Side-chain choices for a minibinder against a nucleoside diphosphate kinase regulator

The site on this Xanthomonadaceae nucleoside diphosphate kinase regulator mixes nonpolar side chains with arginines and exposed backbone. A binder must cover the greasy patches without burying polar groups that have no partner. Ours is a 94-residue helical minibinder that meets the site with helices 3 and 4.

Target sequence: MTTASGLPPSITVSSHDLARLEAMLEAPAISQTPAAIALSAELNRATEVPVDQMPAGIVMMHSRVECEDDGTGDKHVLTLVYPREANVDEGKVSVLAPVGTALLGLSIGQAINWDAPGGRKLKLRVTAVHNDQA

Starting binder: SKEKKKVKDFLKDLAKITKAGTKDSLDKIKKTFKDFLDDVAGDPKLKEALNIAKEYEAQIVEGAKNEEGNLKLLNEFLRIEVTNLASELNFALN

All structures and outcomes here come from prediction, and none from the bench. Each mutant is built on the running best and compared with it, and substitutions always refer to the binder.

1. We score L73→D. Predicted verdict: a large gain. In helix 4, leucine rests against the target's P28 and A29, whereas aspartate only grazes them. An exposed edge may suit a short polar side chain, though the binder also shifts, with I52, N66 and S87 gaining contacts at target P117, Q32 and V93, respectively. This mutant becomes the running best.

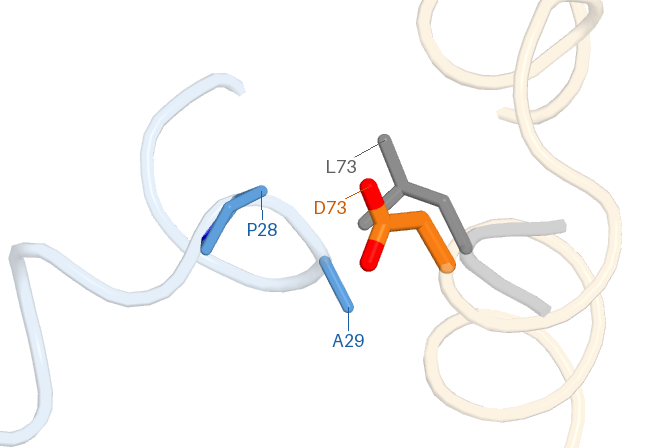
L73→D beside target P28 and A29, with the old side chain gray, the new one orange and target residues blue. These views use one predicted model apiece and draw its polar contacts as dashes; the discussion ignores those that don't recur across predictions.

2. The E55→F and Y56→N substitutions sharply reduce predicted affinity. Both original helix 3 residues lean on target P117, and E55 hydrogen-bonds to the backbone of target G118. The mutant has no reliable placement. Phenylalanine cannot make that side-chain bond and asparagine offers less surface to proline, so either could be responsible.

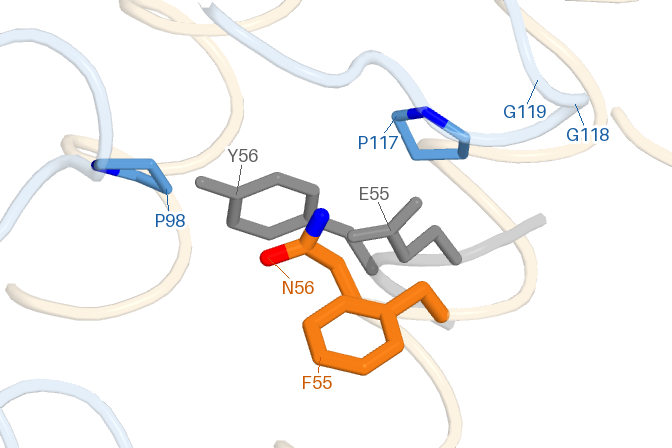
E55→F and Y56→N near target P98, P117 and G118.

3. With L50→E and E88→W, the binder's predicted affinity falls far below the running best. L50 has no consistent target contact, but E88, in helix 4, fits against target P98, V99 and P117 and hydrogen-bonds to the V99 backbone. The modelled complex becomes uncertain. Tryptophan may forfeit that anchor, while a charge at position 50 could disturb the binder's fold.

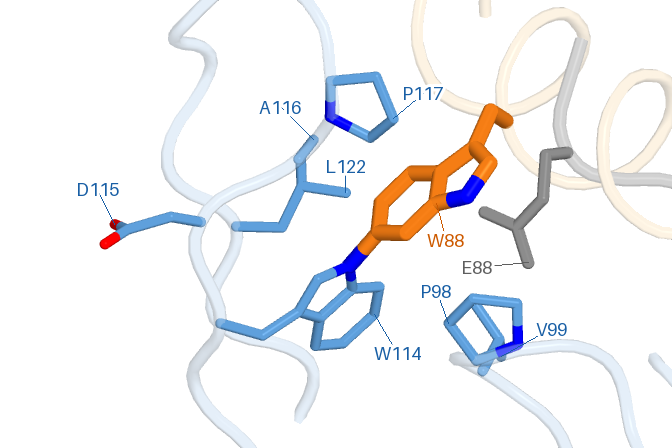
E88→W among target P98, V99, W114 and P117.

4. We score Y56→F with N90→V. Predicted verdict: a gain. F56 keeps tyrosine's contact with target P117 and adds P98, while V90, like the asparagine before it, meets target V88. Both substitutions remove polar groups beside nonpolar partners, which plausibly makes burial cheaper. Their shares cannot be separated, and both carry forward.

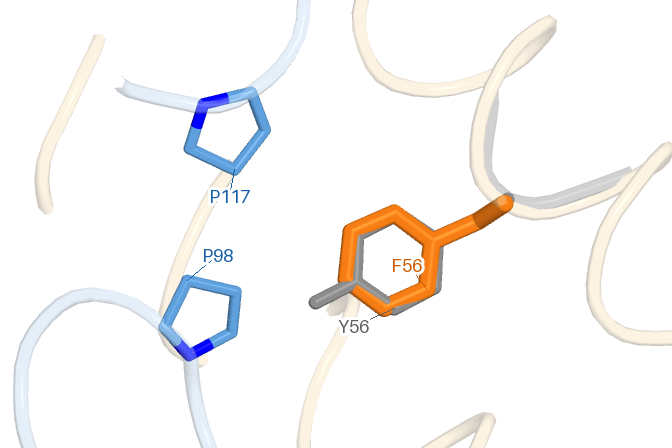
Y56→F beside target P98 and P117.

5. The N66→Q and E76→G substitutions reduce predicted affinity. Q66 loses asparagine's contact with target Q32. G76 gives up a salt bridge to target R84 and most of the contact with A29, and glycine may also loosen helix 4. New hydrogen bonds to the target backbone elsewhere apparently do not compensate.

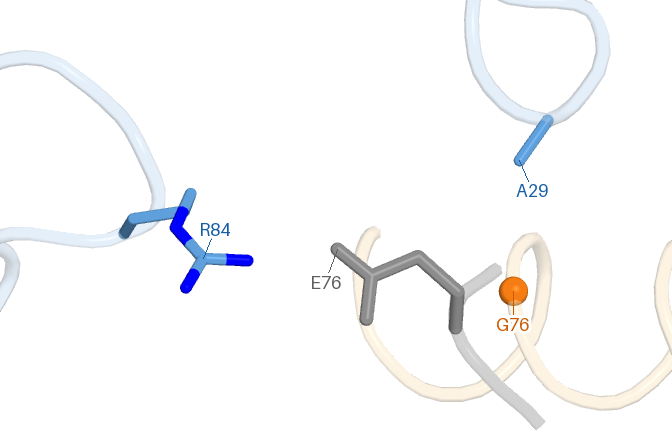
E76→G near target A29 and R84.

6. With L37→F and E67→L, the binder is predicted to rank alongside the running best. Position 37, in helix 2, has no lasting target contact in either form, and position 67 only skims target P28 and A29. The added nonpolar surface seems to find little to cover, and neither substitution is kept.

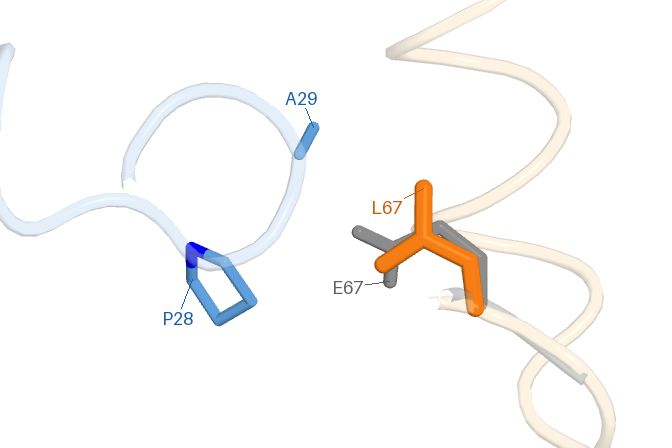
E67→L near target P28 and A29.

7. We score E48→V with S87→P. Predicted verdict: a large loss. V48 still touches target R120 but cannot complement its charge. P87 keeps target V93 and adds V99, yet proline tends to distort a helix. Such distortion could explain why binder E55 loses its bond to target G118 and F56 leaves target P98.

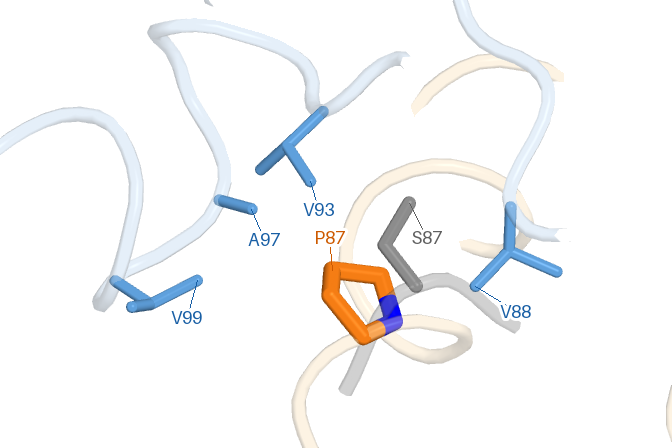
S87→P among target V88, V93, A97 and V99.

8. The E76→D and E81→H substitutions greatly reduce predicted affinity. Aspartate keeps the charge but is a carbon shorter, and it loses the salt bridge to target R84 and most contact with A29. H81 meets target T33 more fully than glutamate does. Reach may matter at position 76, though this pair does not isolate it.

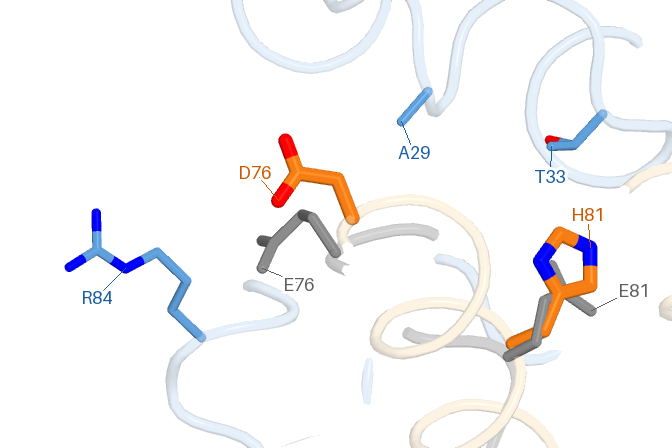
E76→D and E81→H near target A29, T33 and R84.

9. With N51→T and I80→V, the binder's expected affinity lies far below the running best. T51 retains the contact with target G118, and V80 retains target I30 while adding P83. Binder F56 slips off target P117, but new polar contacts form elsewhere, so the contacts do not readily explain so large a drop.

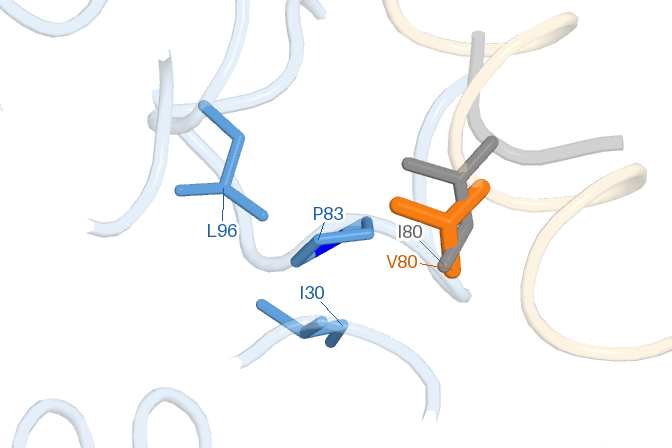
I80→V beside target I30, P83 and L96.

10. We score I80→R. Predicted verdict: a large loss. Isoleucine nestles against target I30, whereas arginine leaves it to touch T33 and hydrogen-bond to the A29 backbone. Binder F56, N66 and E76 each lose a contact as well. This single substitution suggests that a new hydrogen bond is poor payment for a well-fitted hydrophobic side chain.

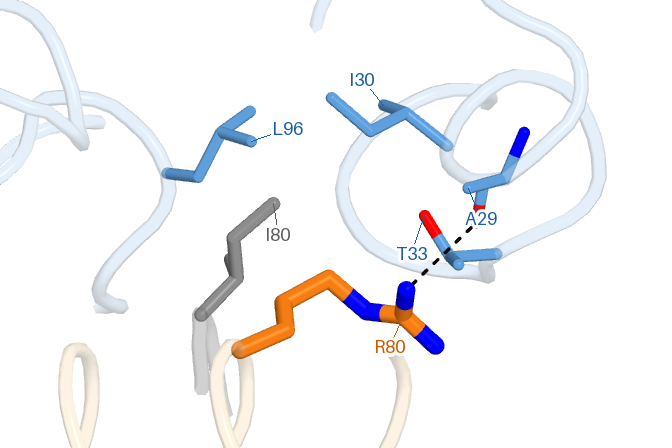
I80→R near target A29, I30 and T33.

11. The E81→K and A92→G substitutions strongly reduce predicted affinity. The original residues only brush target T33 and R120, respectively, yet the mutant cannot be placed with confidence. Lost contacts hardly explain this. The charge reversal or glycine's flexibility may unsettle helix 4.

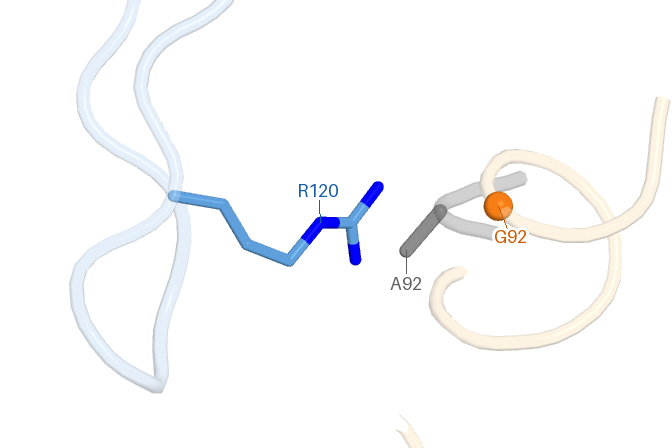
A92→G near target R120.

12. With D73→E and E88→W, the binder is predicted to bind far more weakly than the running best. D73 has only slight contact with target P28 and A29, while E88 supplies the bond to the target's V99 backbone. No dependable complex emerges. Tryptophan now gives this result with different partners, making it the likelier cause.

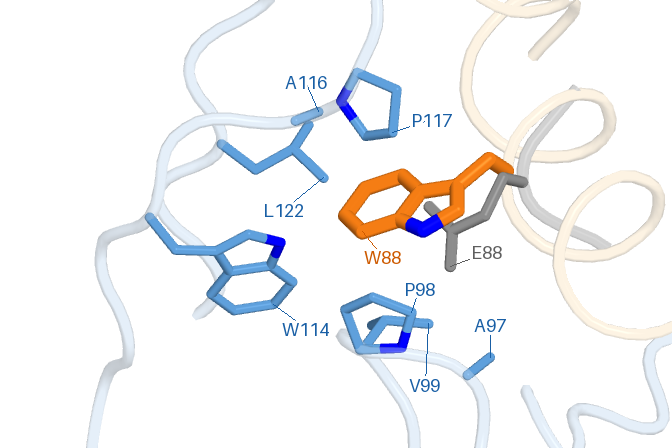
E88→W among target A97, P98, V99 and P117.

13. We score D73→M with F91→D. Predicted verdict: a large loss. F91, near the end of helix 4, sits among target H76, V99, W114 and L124, and the mutant's position on the target is unresolved. Putting a carboxylate in that largely nonpolar pocket probably costs more than changing the peripheral position 73.

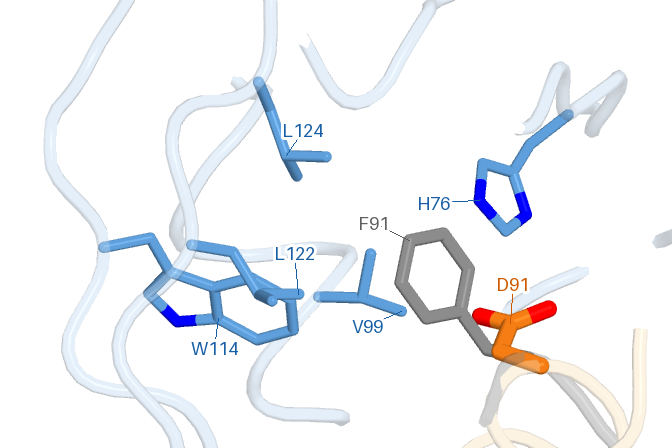
F91→D, laid onto the earlier design's pose, among target H76, V99, W114 and L124.

14. The I80→L and E88→F substitutions sharply reduce predicted affinity, and no trustworthy arrangement results. Leucine reshapes the side chain facing target I30, and phenylalanine cannot accept the hydrogen bond from target V99. Despite its nonpolar neighbours, position 88 appears to need glutamate's polar tip, although leucine may contribute too.

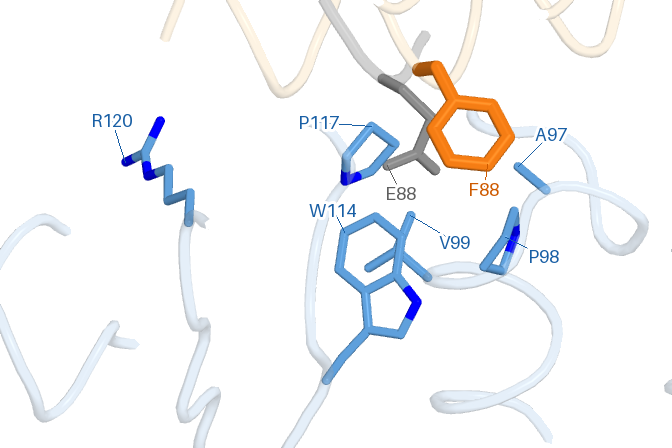
E88→F among target P98, V99, P117 and R120.

15. With F77→M and T83→L, the binder's predicted affinity is about level with the running best. M77 keeps target A29 but loses T33, and L83 meets target A86 as threonine does. These helix 4 positions seem tolerant, unless opposing effects cancel. The running best stays.

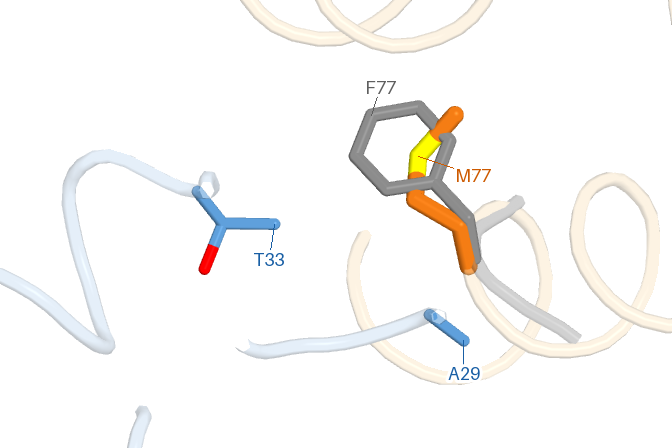
F77→M beside target A29 and T33.

16. We score N66→T with A92→D. Predicted verdict: a large loss. T66 lets go of target Q32, while D92 turns a glancing contact with target R120 into a salt bridge. That bridge does not rescue the mutant, perhaps because of the lost contact or because aspartate supports a helix less well than alanine.

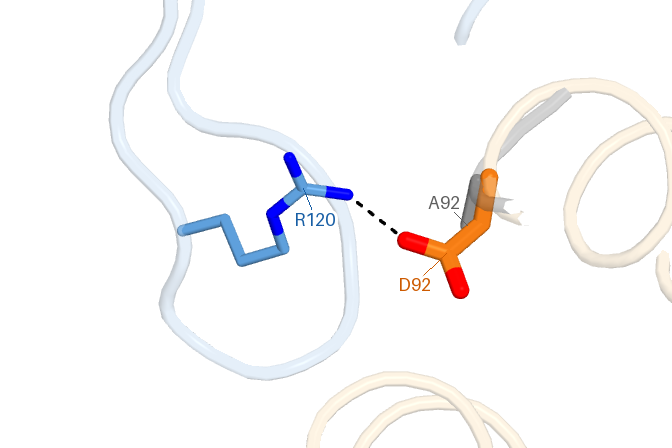
A92→D beside target R120.

17. The D73→Y and F91→T substitutions greatly reduce predicted affinity. Tyrosine adds bulk by target P28 and A29, and threonine replaces the ring that spans target H76, V99, W114 and L124. The modelled binding mode is unreliable. Threonine is probably too small for the pocket, though tyrosine may share the cost.

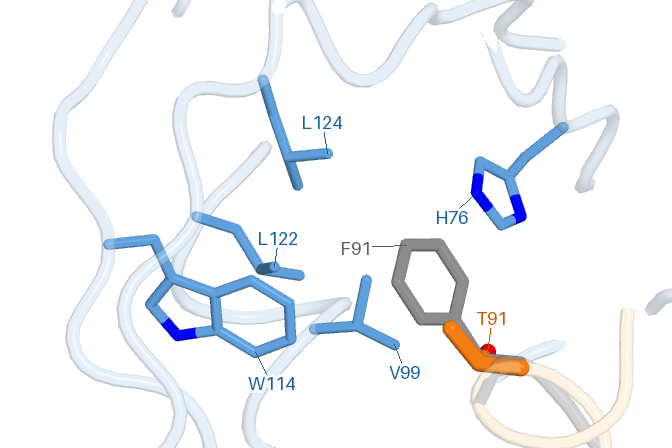
F91→T, laid onto the earlier design's pose, among target H76, V99, W114 and L124.

18. With E67→D and F91→M, the binder is expected to rank far below the running best. D67 skims target P28 and A29 as before. M91 keeps target H76 and V99 but loses W114 and L124, suggesting that the pocket needs the ring's breadth as well as its nonpolar character.

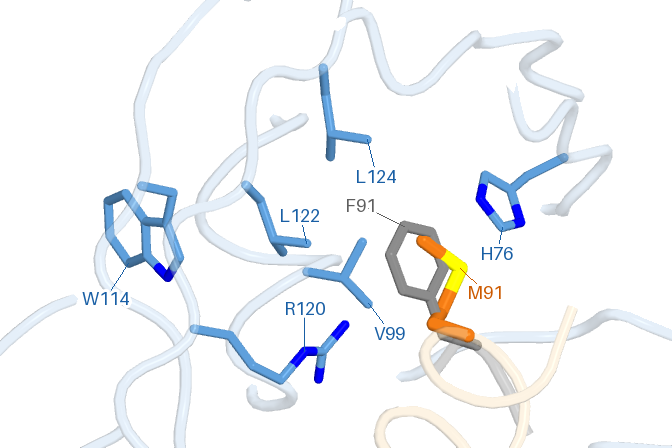
F91→M among target H76, V99, W114 and L124.

19. We score E67→N with S87→A. Predicted verdict: a gain. N67 still only grazes target P28 and A29, and A87 meets target V93 as serine does, so the contacts leave the gain unexplained. Alanine may stabilize helix 4 and spare a hydroxyl from burial, but neither substitution is tested alone. Both are kept.

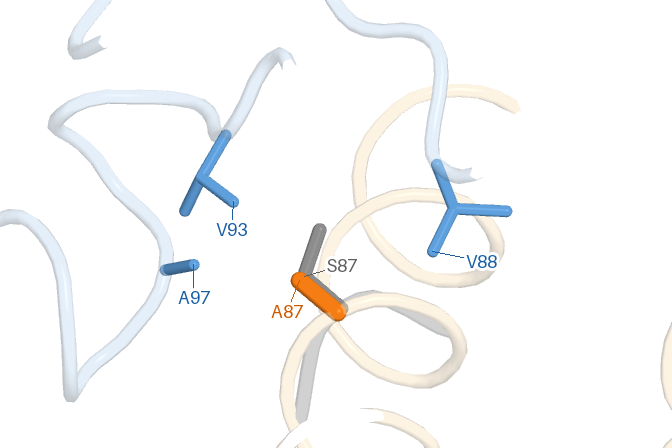
S87→A beside target V88, V93 and A97.

The overall best carries Y56→F, E67→N, L73→D, S87→A and N90→V. It has a confidently modelled interface and is predicted to bind far better than the starting design.

Final binder: SKEKKKVKDFLKDLAKITKAGTKDSLDKIKKTFKDFLDDVAGDPKLKEALNIAKEFEAQIVEGAKNNEGNLKDLNEFLRIEVTNLAAELVFALN

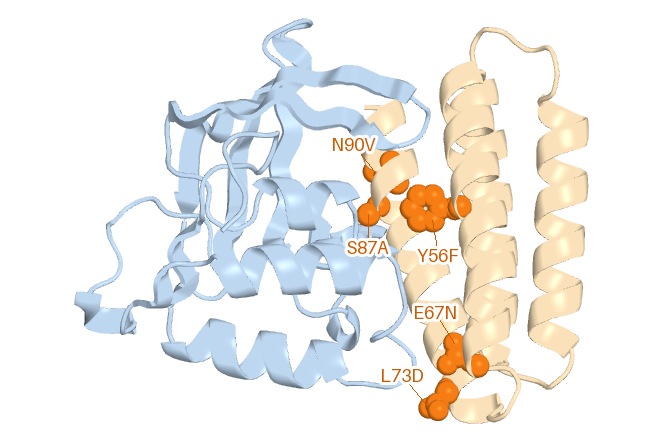
The final complex, with the target pale blue, the binder pale orange and side chains that differ from the start as orange spheres.

For this target, the predictions favor an interface centred on binder helix 4: F91 filling the pocket by target W114 and L124, I80 against target I30, and E88 bonding to the target's V99 backbone. From helix 3, they favor F56 across target P98 and P117, E55 at the target's G118 backbone and N66 beside target Q32. Glutamates at binder positions 48 and 76 suit target R120 and R84. At the edges, the preference is for aspartate at binder position 73 and compact nonpolar residues at 87 and 90.

The predictions argue against arginine at binder position 80, aromatics at 88, smaller or polar replacements at 91, and proline or glycine in helix 4. Of these, only the arginine is tested alone, so the rest are inferences from paired substitutions.